The starting design is a 74-residue minibinder that lays two helices against its target, a phage tail protein (possibly a single domain of it).

Target sequence: MANVKFLIKNEKSQDIQKTNKGITTKDYRDYLILNEALSSELSEVEKLDKQLEFTASLFEDLEVEELLKYTDMADIFAVFADIYAHLVGDVDPKEKNKAK

Starting binder: MSLEEEVFIAGLVFYIFNTIANDAIATVRKEIRENNGDEDLKRRLKIVKEIKDEVERELEKIIRELVRERREQQ

Folding the sequences together gives this model.
Amino acid sequence: MANVKFLIKNEKSQDIQKTNKGITTKDYRDYLILNEALSSELSEVEKLDKQLEFTASLFEDLEVEELLKYTDMADIFAVFADIYAHLVGDVDPKEKNKAK
Amino acid sequence: MSLEEEVFIAGLVFYIFNTIANDAIATVRKEIRENNGDEDLKRRLKIVKEIKDEVERELEKIIRELVRERREQQ
């Protein structure tokens, strides 16, 4: 069931666990698209927004605004690190090849 | 240091490098645009992309080995 999980705060400052069902070939393809955007001339704000949008897309019931309002930047970077480890470490090489 | 901590640190290192490499590519792309497609800058872009690919490939190998070890430990 869960491949990536972390704690995020809600509007009441309560820890809520978010769990991803698993990283799919589509998610890896979306990561490659994100990397093209991150290597472009977009502004730093636009690049951050795209990272948050990608992150939110991996979870049910997670919105970019929740990440922006309730999670500080240190926690967000930890989430990005966890996502990157799962993208690289848990993706089946056969799924990775399909995404190209 | 625990295996779980090693996986987290490896992911963090990958994220930091990916960020720095993507910023470098964006900078060179801007310089190419501002200099009318200068061929020396285009060669620089190719080199930066090759370095990014090679370094990320090595970090991916490390992360895959750590994740596999974590799975076998369980």

The binder's first helix sets F14 and Y15 against a hydrophobic target surface around Y84, then runs past target N35 to E41 with mostly polar side chains. Its second helix reaches target N35, V88 and G89. All structures and binding effects here come from computation, not measurement. Each variant is built on, and compared with, the best design so far, called the template.

## Variant 1: Y15M and I25H

For the Y15M, I25H variant, binding probably deteriorates sharply. In the template, binder Y15 nestles against target F77, F80 and Y84, and I25 touches target S39. The variant cannot be placed reliably. Losing a ring from an aromatic cluster may be costly, but I25H could also contribute.

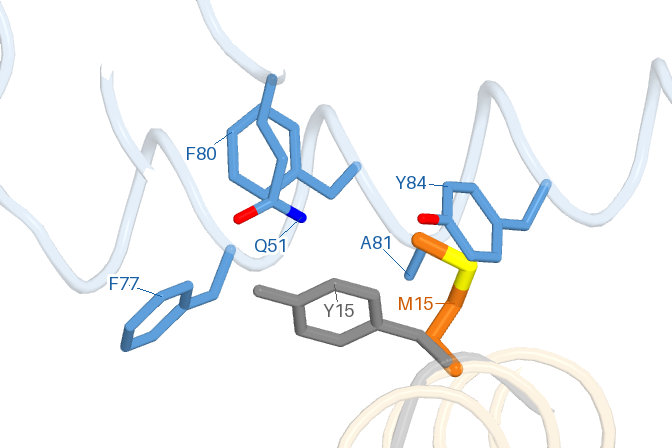
Y15M overlaid on the template's pose near target F77, F80 and Y84, with the old side chain gray, the new one orange and target residues blue. The close-ups each come from a single predicted structure, whose polar contacts are dashed; the description keeps to bonds found in a majority of the models.

## Variant 2: A26M

A26M is predicted to be very harmful to binding. Binder A26 lies against target S39 and S40, close enough for a backbone-to-backbone hydrogen bond with S39. Methionine reaches target E41 but loses that bond, and binder F14 and N18 each lose a contact. Its bulk probably pushes the helix away.

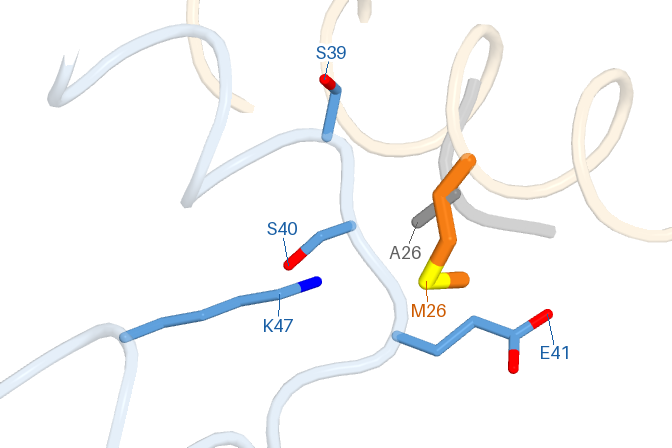
A26M beside target S39, S40 and E41.

## Variant 3: F8V and V67K

Under F8V and V67K, predicted affinity moves upward. In the first helix, F8V gives up contact with target A78, and elsewhere binder I63 leaves target V88. In the second helix, V67 touched target G89, whereas lysine forms a salt bridge with target D90 and a hydrogen bond to the A85 backbone. These bonds plausibly help, though neither substitution is tested alone. The pair becomes the new template.

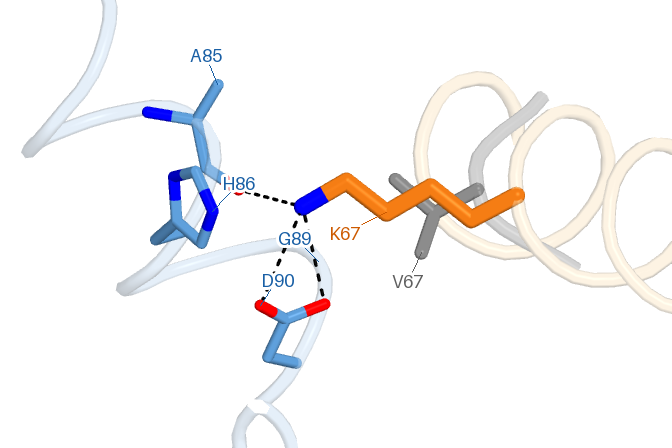
V67K with target A85, H86, G89 and D90.

## Variant 4: A26G

For the A26G variant, binding probably weakens. Glycine retains the backbone hydrogen bond to target S39 but no longer nestles against S39 and S40. The missing methyl group, or glycine's tendency to loosen helices, could explain the decline.

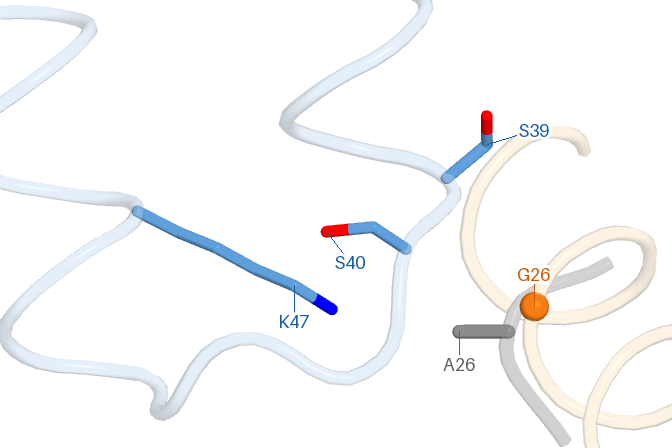
A26G near target S39, S40 and K47.

## Variant 5: R33L and K52Y

Together, R33L and K52Y are predicted to do severe harm. Binder R33 made a salt bridge with target E41, and K52 donated a hydrogen bond to target N35. Both positive charges disappear, and no dependable arrangement emerges, so either loss could matter.

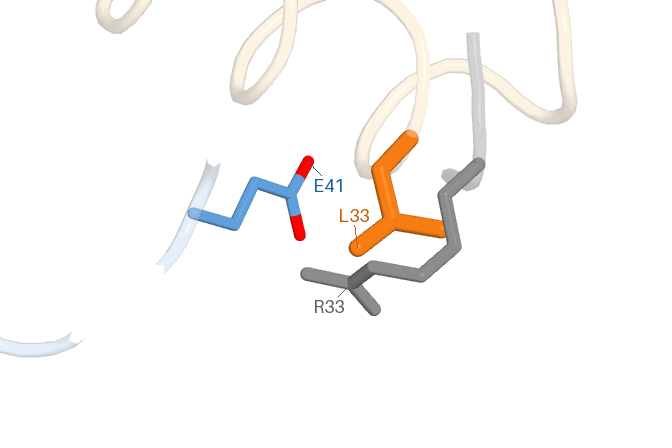
R33L beside target E41.

## Variant 6: K61E

Under K61E, predicted affinity hardly moves. Neither lysine nor glutamate at this second-helix position touches the target consistently, which probably explains why a charge reversal is tolerated. The template keeps K61.

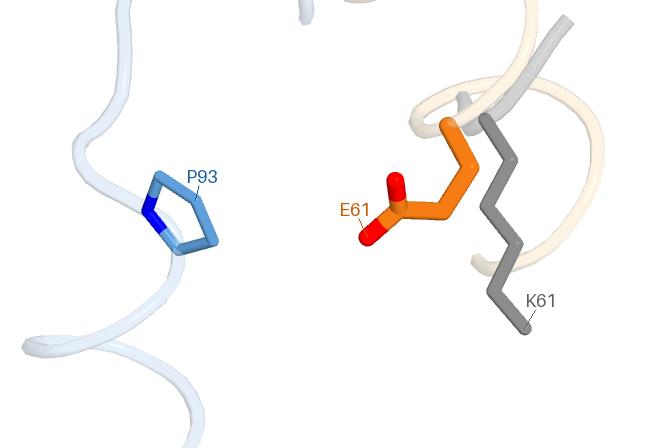
K61E shown with target P93.

## Variant 7: K52L and R64K

For the K52L, R64K variant, binding probably falls steeply. Leucine cannot reproduce binder K52's hydrogen bond to target N35, while R64K keeps a positive charge at a position near the likewise positive target K96. The complex is too uncertain to read. Both variants replacing K52 fare badly, though neither isolates it.

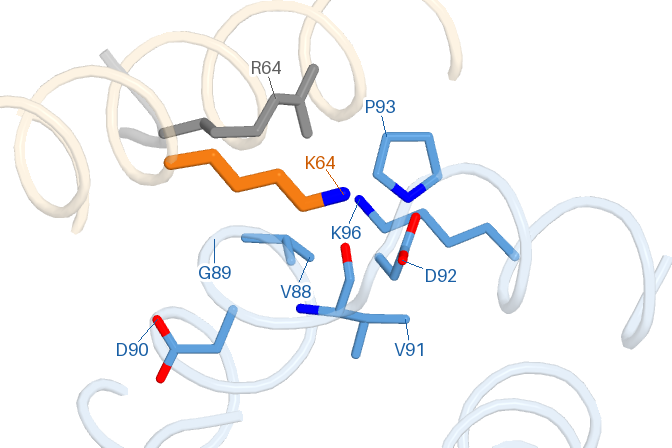
R64K overlaid on the template's pose, with target V88 through P93 and K96.

## Variant 8: K30R and E60I

The combination of K30R and E60I is predicted to be harmful. Arginine at binder position 30 touches target E41 just as lysine did. Isoleucine preserves binder E60's contact with target V88 but loses its salt bridge to target K96. That is the more visible change, although its share is unknown.

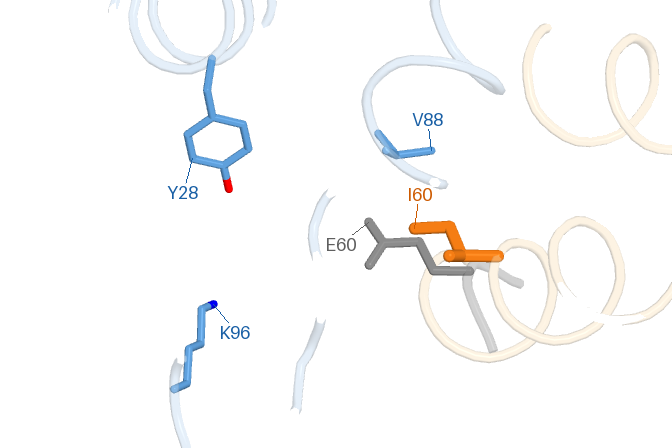
E60I with target Y28, V88 and K96.

## Variant 9: N22D and E60Q

Under N22D and E60Q, predicted affinity drops steeply. Binder N22 hydrogen-bonds to target N35 and rests against L38 and S39. Aspartate replaces its amide with a negative charge near an acidic stretch of the target, while E60Q removes the charge paired with target K96. Without a trustworthy placement, the effects cannot be separated.

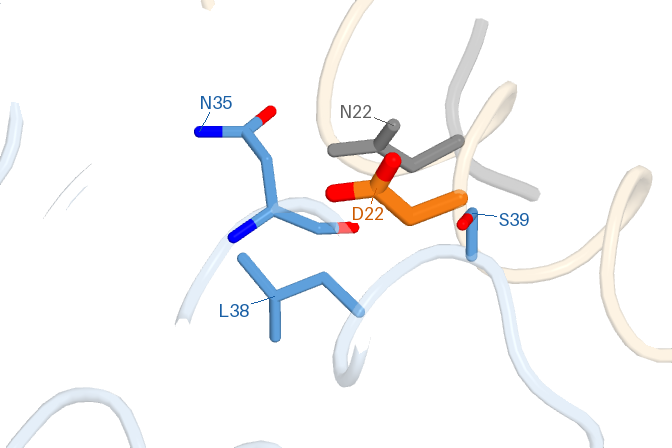
N22D overlaid on the template's pose near target N35, L38 and S39.

## Variant 10: K67W

For the K67W variant, binding probably persists about unchanged. Tryptophan trades lysine's salt bridge and hydrogen bond for broad contact with target A85, H86, G89 and D90, and binder I63 gains contact with target A85 and V88. Packing appears to compensate for the lost bonds. The template keeps K67.

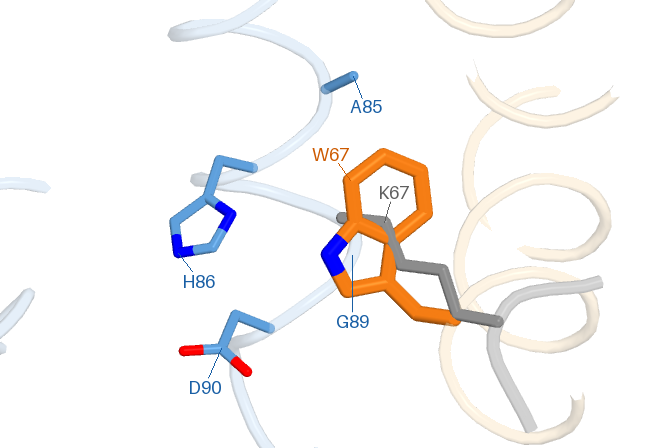
K67W with target A85, H86, G89 and D90.

## Variant 11: N22H and R64K

N22H with R64K is predicted to be strongly detrimental. The complex is not modelled convincingly. Histidine may fit poorly where binder N22 met target N35, L38 and S39, but R64K, near target K96, has now appeared in two poor variants and cannot be cleared.

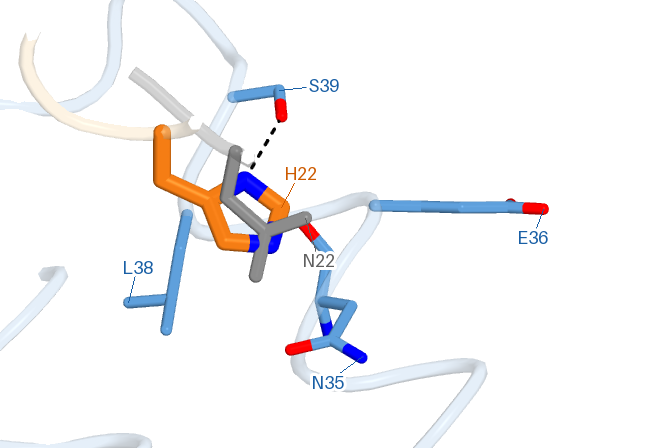
N22H near target N35, E36, L38 and S39.

## Variant 12: F14Y and E56S

Under F14Y and E56S, predicted affinity stays roughly level. Binder position 14 keeps target V88, loses Y84 and gains a hydrogen bond to Y31, while position 56 remains uninvolved. Elsewhere, binder R64 bonds to the target V88 backbone, but binder N18 and A26 lose contacts. Gains and losses seem to cancel, and the template stands.

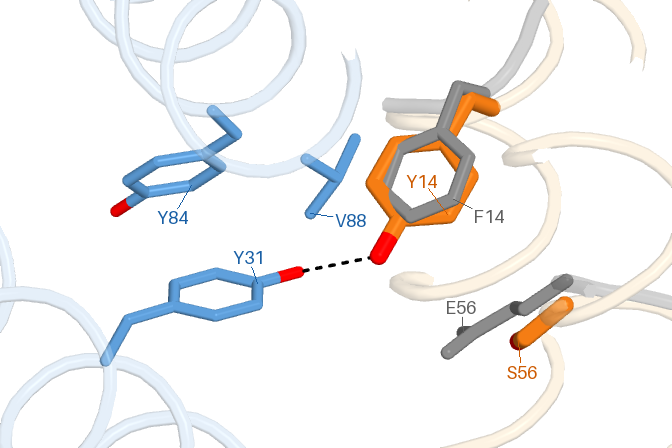
F14Y and E56S with target Y31, Y84 and V88.

## Variant 13: E60V

For the E60V variant, binding probably deteriorates greatly. Binder E60 touched target V88 and paired with K96; with valine, the binder finds no credible position. This lone substitution shows that position 60 matters. Lost charge is one possible reason, and valine is also shorter and less suited to a helix.

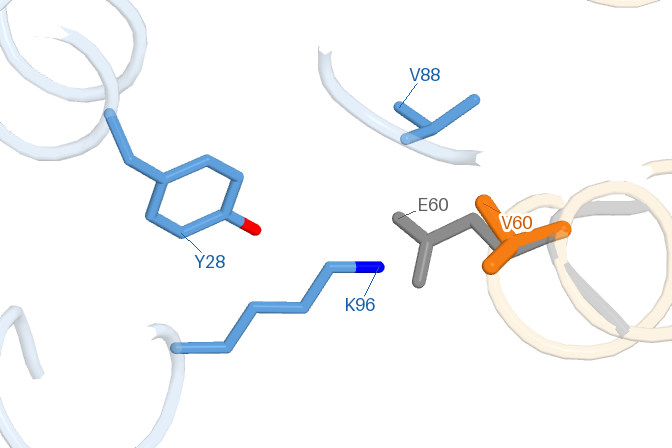
E60V overlaid on the template's pose near target Y28, V88 and K96.

## Variant 14: F14V and R33H

F14V with R33H is predicted to damage binding heavily. Valine is much smaller than the ring that met target Y84 and V88, and histidine, shorter and mostly neutral, is a poor replacement in binder R33's salt bridge with target E41. The modelled complex is too doubtful to tell which matters more.

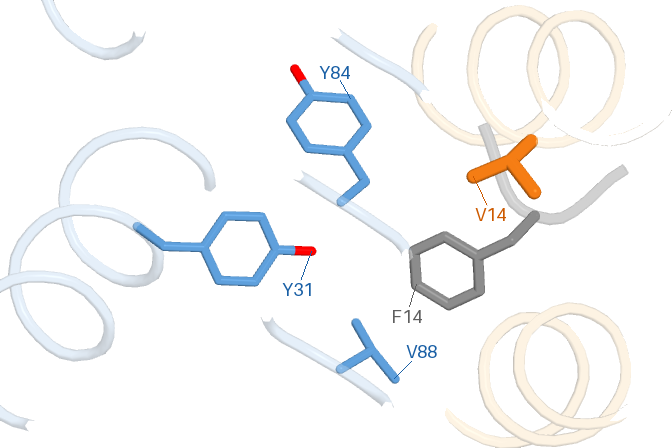
F14V with target Y31, Y84 and V88.

## Variant 15: K67F

Under K67F, predicted affinity rises. Phenylalanine gives up lysine's polar bonds and lies against target A85, H86 and G89. Binder I63 gains target A85 and V88, and binder R64 moves from target K96 to bond with the V88 backbone. The ring may seat this helix better, though the contacts do not clearly explain its advantage over tryptophan. Binder E60 also loses its salt bridge, so that pairing is not always needed. K67F joins the template.

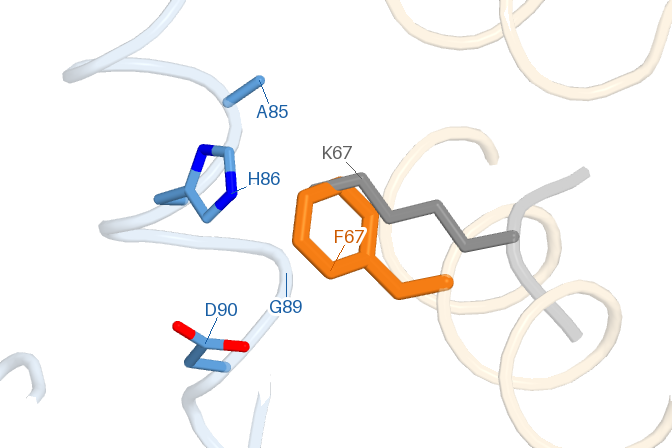
K67F with target A85, H86, G89 and D90.

## Variant 16: N22A

For the N22A variant, binding probably worsens greatly. Alanine still touches target L38 and S39 but cannot hydrogen-bond to N35. Binder Y15, R29 and R64 each lose a hydrogen bond too, although N18 gains one to target Y84. The asparagine appears to help align the wider interface.

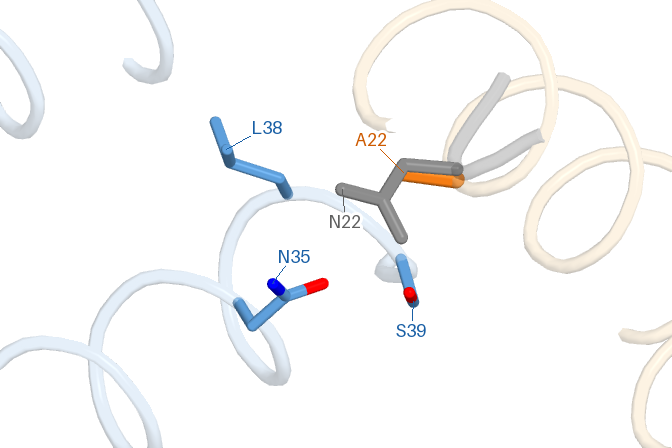
N22A near target N35, L38 and S39.

## Variant 17: N22I and R29F

N22I with R29F is predicted to be highly unfavorable. Neither new side chain can replace the hydrogen bonds from binder N22 to target N35, or from R29 to the side chain and backbone of target S39. No reliable complex results, consistent with this patch preferring polar partners.

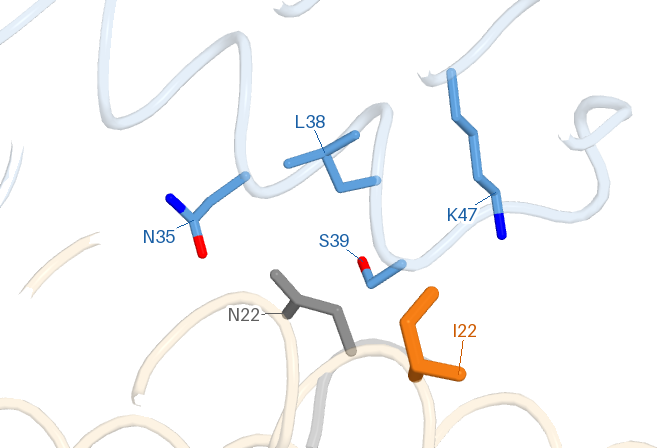
N22I overlaid on the template's pose near target N35, L38, S39 and K47.

## Variant 18: A26S

Under A26S, predicted affinity barely shifts. Alanine rested on target S39, whereas serine hydrogen-bonds to target K47 and the backbone of L38, S39 and S40. Binder K30 loses target E41, and binder R64 trades its bond to target V88 for simple contact. The new bonds may only repay the cost of burying a hydroxyl. The template keeps A26.

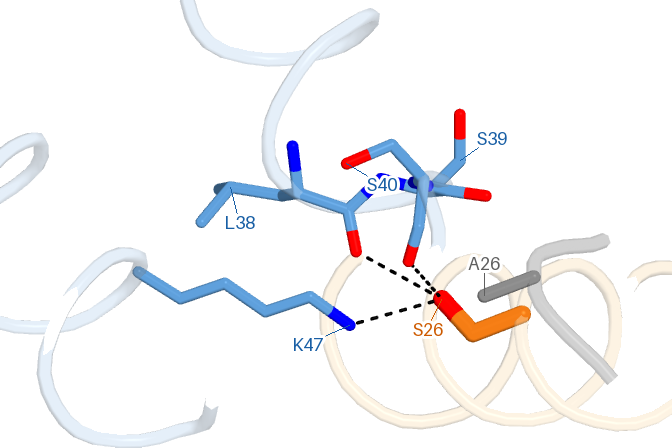
A26S with target L38, S39, S40 and K47.

## What the target wants

The best design is variant 15, carrying F8V and V67F relative to the start. It is predicted to bind better than the starting design, with a confidently modelled interface.

Final binder: MSLEEEVVIAGLVFYIFNTIANDAIATVRKEIRENNGDEDLKRRLKIVKEIKDEVERELEKIIRELFRERREQQ

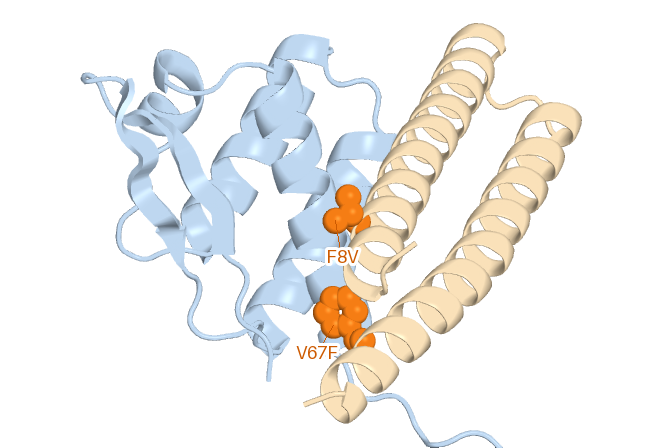
The final complex, with the target pale blue, the binder pale orange and side chains that differ from the start as orange spheres.

The predictions favor aromatic binder residues at 14 and 15, against the target surface around F77, F80, Y84 and V88, and phenylalanine at 67, over target A85, H86 and G89. They favor asparagine at binder position 22, facing target N35, and alanine or serine at 26, close to target S39. Glutamate remains preferred at binder position 60, even though its salt bridge can lapse.

Binder R29, R33 and K52 supply polar partners for target S39, E41 and N35 and seem worth keeping, but their evidence, like that for 14 and 15, comes only from paired substitutions. The clearest things to avoid are bulk or glycine at 26, removing the amide at 22, and valine at 60.